# Reading a Minibinder Interface, Edit by Edit

The surface our binder covered was a patch of aromatic and aliphatic side chains, mixed with polar and charged groups, mostly on loops. It belonged to the beta-lactamase hydrolase-like protein phosphatase-like domain-containing protein from Alphaproteobacteria.

Here is the target: MRAPVADPNDIYNWLRLDERTTTSGQPTQAQFDEIAALGVREIINLAPATSEKALKNEAEILAALGLRYTHIPVDFQNPTEEDFDRFRAVFEAAGDSATHVHCIANYRVSAFLYLYRISAGMEEARARADLDKIWTPNPVWAAFIERMRARNSAQ

And here is the starting minibinder, 69 residues long: QDYAGLSDDPAEELAIIENEARKHKARPTFRLERNPDGTASIKGVSIDPAFRKKMSREAKEVLEEIKAQ

The predicted pose of the binder on its target:
Amino acid sequence: MRAPVADPNDIYNWLRLDERTTTSGQPTQAQFDEIAALGVREIINLAPATSEKALKNEAEILAALGLRYTHIPVDFQNPTEEDFDRFRAVFEAAGDSATHVHCIANYRVSAFLYLYRISAGMEEARARADLDKIWTPNPVWAAFIERMRARNSAQ
Amino acid sequence: QDYAGLSDDPAEELAIIENEARKHKARPTFRLERNPDGTASIKGVSIDPAFRKKMSREAKEVLEEIKAQ
């Protein structure tokens, strides 16, 4: 058996959450080859639909690599409960498949995974530690996080 | 690393610059240009560890002007 493939070290704001889940900012086309080499089967992209820095033809590139691709554009200035609920449905539907979640800078993604992990029973401080590795949410995102946490507590 | 134009959303761009400046304990240095229509553009952003401080008031004001465009 050959040695496992190591995580990339050149993808912006890369963070592995566990054996199944990896996260980052926007990968290049070549960097998606590295992600596929890890055994990733699913890509979820939360970046907005029209960005000059987005990878053109990302869906076609990922299809050529045999990867499932879901694009859930999230407005950085107005994340919504519907955005998160769509993300959760796709993320849970992937089951045990190795999944990579990215946006522009891992800011949307780190906040969504923080909320998901708490909703799935993870201790808040543990989930917060991974979010803090990426950024301190700005006021819009801090408020969104608090709204979603309040929603989870009422459930 | 040049952080100019990582995002088309000015609020996201500002968050990236502020967070990277904090991580490097540095002040961003901007290259700015006035467009023919009178608006301002950021042509480059450098984060220099030799400048240990939060983003300057002037840089924030310019970024807010660009965000409003």

Every structure and outcome here was computed, with no measured affinity behind it.

At the start, the binder's first helix made most of the contacts. Its E12, A15 and I16 together covered target F76, I104, A105 and Y107, and E12 formed a salt bridge with target R108. To one side, binder D8 and D9 met the loops carrying target E52 and Q77. To the other, binder N19, E20 and R22 reached target W135, Y12 and T136, respectively.

Each trial edited the best binder so far, the current lead, and only improvements were carried forward.

## 1. E20->H and R22->M

For the E20->H, R22->M variant, predicted affinity declined sharply. Binder E20 had hydrogen-bonded to target Y12, and binder R22 to target T136. Methionine cannot replace arginine as a hydrogen-bond donor, and histidine lacks glutamate's negative charge. Either change may have mattered, but the variant could not be placed reliably on the target.

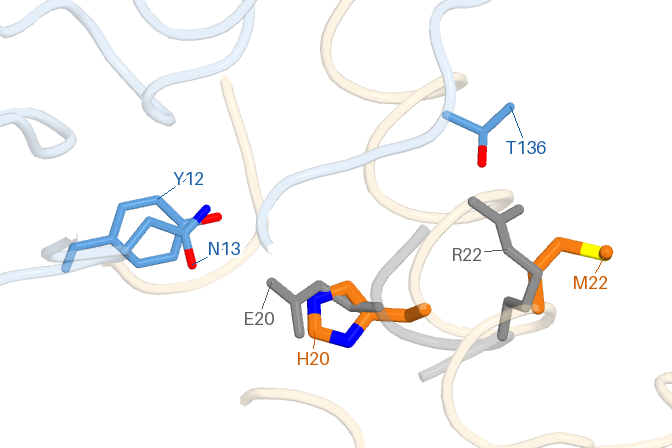
E20->H and R22->M are shown with old side chains in gray, new ones in orange, and target Y12, N13 and T136 in blue. Throughout, dashed lines are the polar contacts of just the one model drawn; the text counts only contacts that most of the models share.

## 2. D8->A and N19->Y

Under D8->A and N19->Y, modelled binding was impaired. Binder D8 had hydrogen-bonded to the backbone of target E52, while binder N19 lay against target Y107 and W135, bonding to Y107 and the I134 backbone. No trustworthy complex emerged, so lost hydrogen bonds and crowding by the larger tyrosine remained possibilities only.

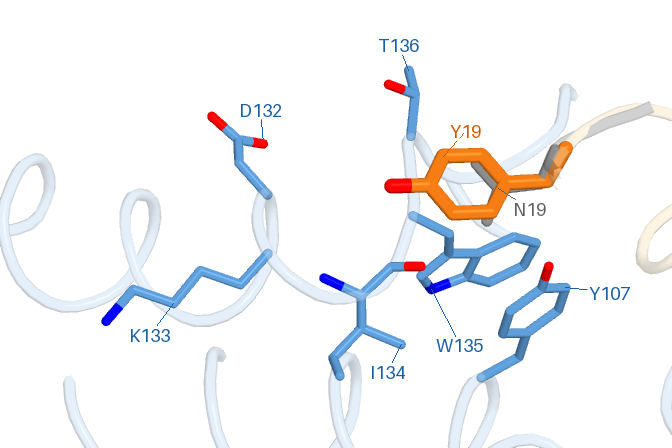
N19->Y is shown with target Y107, D132, K133, I134, W135 and T136.

## 3. D8->K and R22->Y

In the D8->K, R22->Y variant, the computed interaction was weakened. The lysine gave up aspartate's contacts with target S51 and E52, the tyrosine lost the bond to target T136, and neither found a lasting partner. Lysine cannot accept a backbone hydrogen bond as aspartate does, which may have contributed. A new contact between binder S7 and target I104 evidently did not compensate.

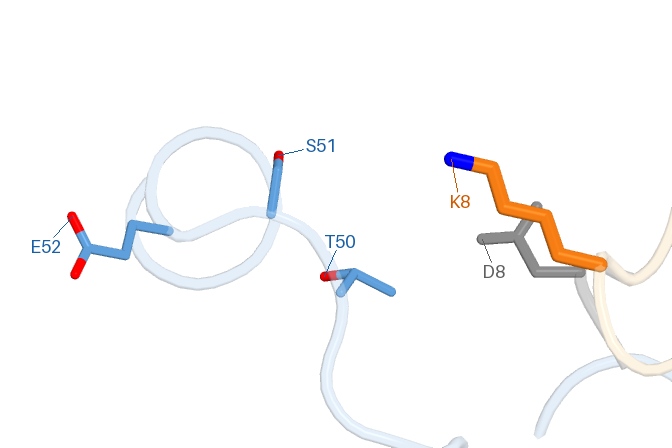
D8->K is shown with target T50, S51 and E52.

## 4. D9->N and A15->V

For D9->N with A15->V, the predicted result was rough parity with the current lead. Asparagine removed a negative charge near target D75 and touched target Q77 and V140. Valine kept alanine's contacts with target F76 and Y107 and added W135. But the binder shifted, and its L6 left target Y12 while its D8 lost the bond to target E52. Gains and losses perhaps cancelled, and neither edit was kept.

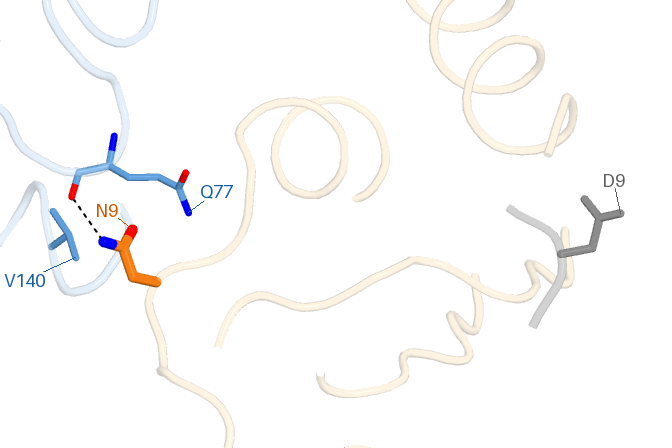
D9->N is shown with target Q77 and V140, the old binder overlaid on the new pose.

## 5. E65->K

Carrying E65->K, the design was predicted to bind far more strongly than the current lead. The glutamate, on the binder's third helix, had made no lasting contact, whereas the lysine lay against target E52 and formed a salt bridge. Reversing the charge plausibly gave that acidic loop a partner.

The binder also moved. Its Y3 and L6 gained backbone hydrogen bonds to target Q77, and its D8 left target S51 for the neighbourhood of D75, so the benefit may have extended beyond the ion pair. This variant became the current lead.

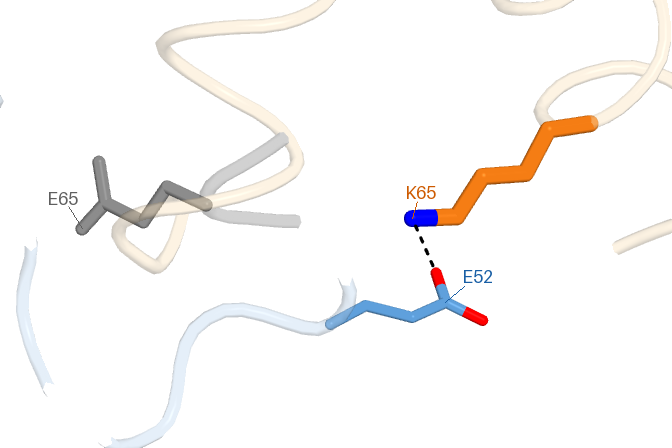
E65->K is shown with target E52, the old binder overlaid on the new pose.

## 6. D9->L and A15->P

For the D9->L, A15->P variant, computed affinity fell steeply. In the current lead, binder D9 hydrogen-bonded to target S51 and the E52 backbone, and binder A15 rested on target F76 and Y107. Leucine's side chain cannot make those bonds, and proline tends to break helices. Both were plausible causes, though the variant's position was too uncertain to tell.

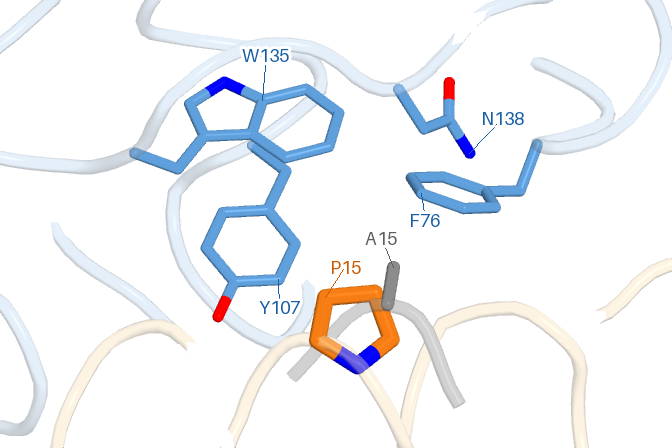
A15->P is shown with target F76, Y107, W135 and N138.

## 7. E58->D

Under E58->D, predicted binding was severely impaired. Binder E58, on the third helix, had leaned on target Y12, and aspartate, one methylene shorter, did not. The binder shifted, and its Y3 and L6 lost their bonds to target Q77. Glutamate's reach may therefore have helped hold the whole arrangement.

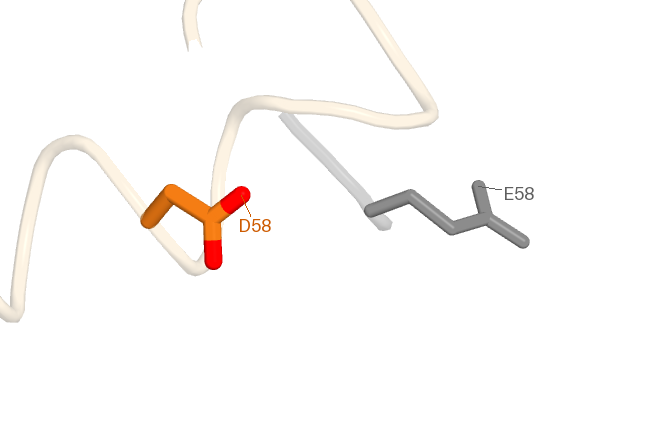
E58->D is shown with the old binder overlaid on the new pose and no target residue near enough to draw.

## 8. E58->M

In the E58->M variant, the modelled interaction was greatly weakened. Methionine also failed to hold target Y12, the binder moved, and the same bonds to target Q77 disappeared. So length alone was apparently insufficient: this position seemed to need glutamate's reach and its carboxylate together.

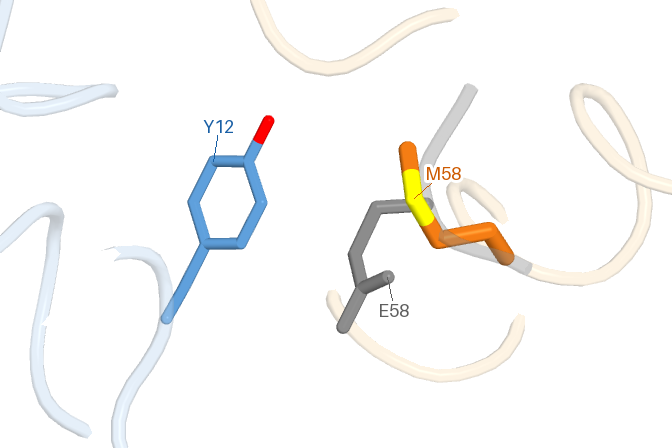
E58->M is shown with target Y12.

## 9. A11->L and I16->R

For A11->L with I16->R, the computed result was a large loss relative to the current lead. Binder A11 had touched target Q77, and binder I16 had covered target A105 and Y107. Leucine added bulk, while arginine brought charge to a largely nonpolar spot. Without a dependable structure, neither could be singled out.

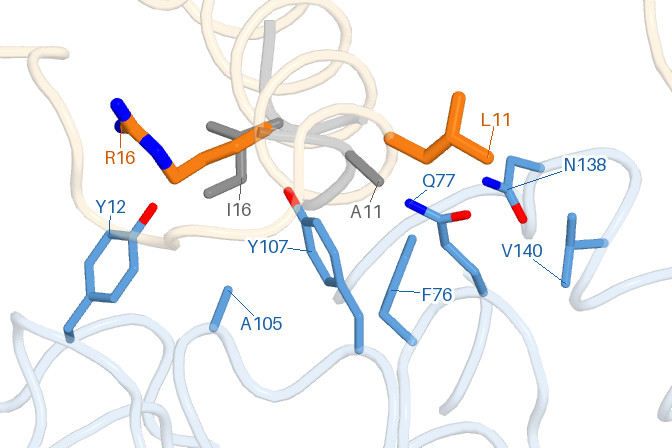
A11->L and I16->R are shown with target Y12, F76, Q77, A105, Y107, N138 and V140.

## 10. I16->R and N19->M

Carrying I16->R and N19->M, the design was expected to bind far more weakly than the current lead. Besides replacing that same isoleucine, it removed the amide that bonded to target Y107 and the backbones of I134 and T136. Again, no convincing placement emerged. Arginine was now a repeated suspect, but it had not been tried alone.

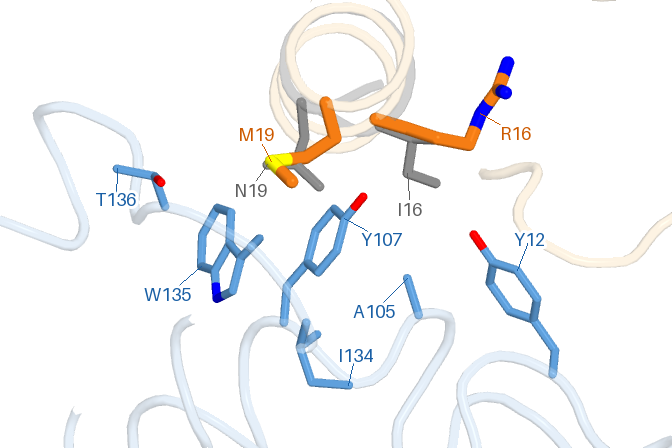
N19->M and I16->R are shown with target Y12, A105, Y107, I134, W135 and T136.

## 11. E12->I and N19->V

For the E12->I, N19->V variant, predicted affinity dropped a long way. Isoleucine retained glutamate's contacts with target F76 and I104 but lost the salt bridge to target R108. Valine lost asparagine's hydrogen bonds and only grazed target W135, and the binder shifted. Nonpolar contact seemed a poor substitute for those polar pairings.

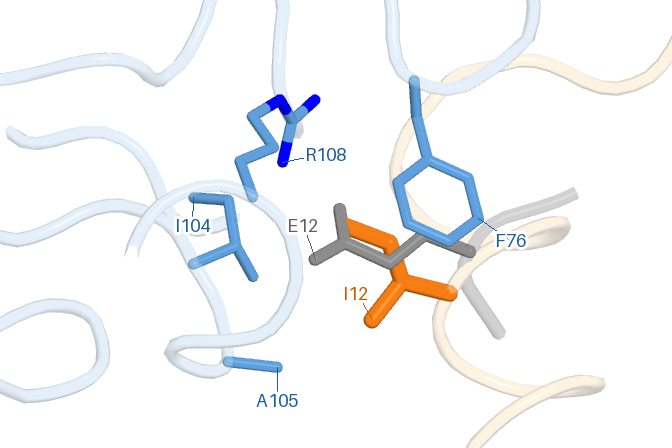
E12->I is shown with target F76, I104, A105 and R108.

## 12. P10->D and E13->D

Under P10->D and E13->D, modelled binding was improved. Binder position 10 had no persistent target contact before or after. At position 13, also on the first helix, aspartate stayed near the like-charged target E52 but gained a salt bridge to target K53.

Elsewhere, binder Y3 reached target N138 and binder D8 engaged target Q77, although D8 lost a salt bridge to target R108 and binder N19 left target Y107. The new ion pair was an attractive explanation, but replacing proline could also have adjusted the helix. Both edits joined E65->K in the current lead.

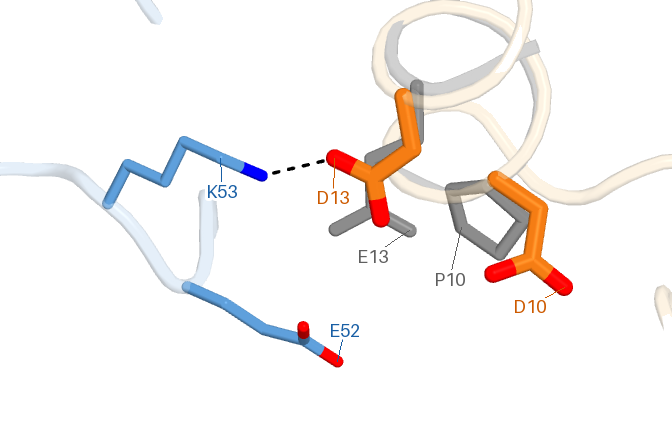
E13->D and P10->D are shown with target E52 and K53.

## 13. D8->H and N19->I

In the D8->H, N19->I variant, the predicted interaction was much weakened. Histidine still touched target D75, F76 and Q77, and added P48, but lost aspartate's bonds to the F76 and Q77 backbones. Isoleucine touched target Y107 and W135 but lost the bond to the T136 backbone. Both edits traded hydrogen bonds for packing, apparently a poor exchange overall.

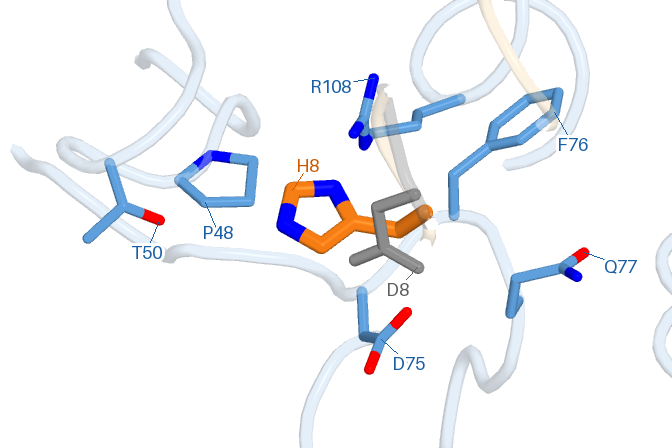
D8->H is shown with target P48, T50, D75, F76, Q77 and R108.

## 14. A15->F and N19->V

For A15->F with N19->V, the modelled result was a heavy loss against the current lead. Alanine had nestled against target F76 and Y107. Phenylalanine kept the backbone bond to Y107 but lay against target N138 instead, perhaps too large for the original space. Valine also lost the bond to target T136, so the blame could not be divided.

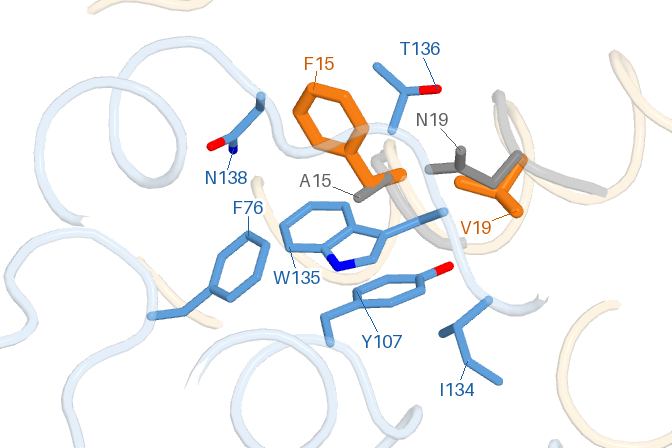
A15->F and N19->V are shown with target F76, Y107, I134, W135, T136 and N138.

## 15. D9->H and E12->D

Carrying D9->H and E12->D, the design was predicted to be a much weaker binder than the current lead. Histidine bonded to target E52 but gave up the bonds to its backbone and to target S51. The shorter acid at binder position 12 kept target R108 and I104 but lost F76. Preserving that salt bridge was not enough to rescue the pair.

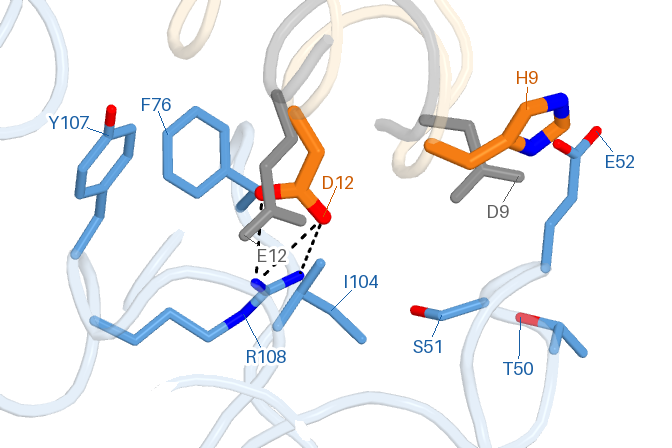
E12->D and D9->H are shown with target T50, S51, E52, F76, I104, Y107 and R108.

## 16. A11->K and R22->K

For the A11->K, R22->K variant, computed affinity declined. Binder K11 gained a hydrogen bond to target Q77, and binder K22 bonded to target T136, which arginine had only brushed. However, position 11 lost target F76, and binder Y3 lost target Q77 and N138. The new bonds may have been worth less than the contacts that went.

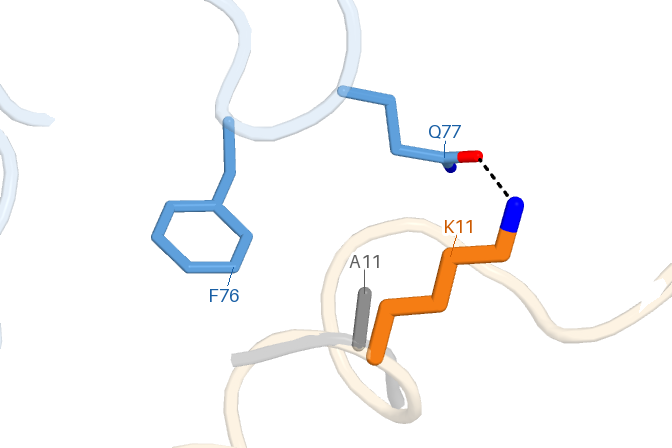
A11->K is shown with target F76 and Q77.

## The design and its lessons

The best design came from trial 12 and carried P10->D, E13->D and E65->K. It was predicted to bind far better than the start, with a confidently modelled interface.

Its sequence was: QDYAGLSDDDAEDLAIIENEARKHKARPTFRLERNPDGTASIKGVSIDPAFRKKMSREAKEVLEKIKAQ

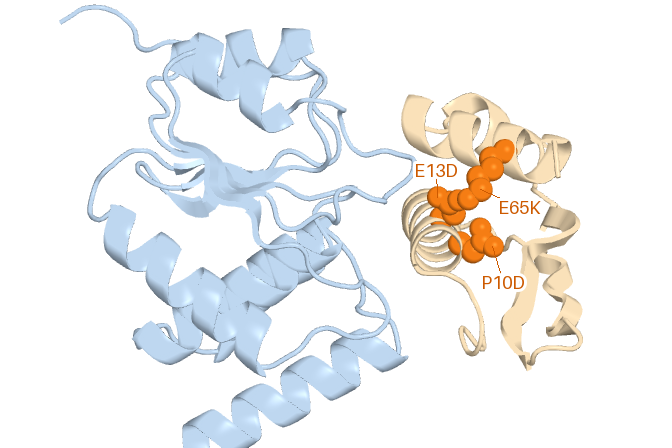
The final complex is shown with the target pale blue, the binder pale orange, and side chains that differ from the start as orange spheres.

So what did this target want? The predictions favored a first helix with small residues at 11 and 15 against target F76, and a nonpolar one at 16 over target A105 and Y107. Glutamate at binder position 12 supplied both packing and a partner for target R108. Around that centre, they favored short hydrogen-bonding side chains, binder D8, D9 and N19, gripping the target's loop backbones.

At the edges, they favored glutamate at binder position 58 against target Y12, and complementary charges: binder K65 for target E52, and binder D13, tried only alongside D10, for target K53.

They disfavored aspartate or methionine at 58, and designs that traded polar anchors for hydrophobic contact, enlarged position 11, or put arginine at 16. At 15, valine appeared in a neutral trial, while proline and phenylalanine appeared in large losses. Apart from those at 58 and 65, all edits came in pairs, so these position-by-position preferences remained inferences.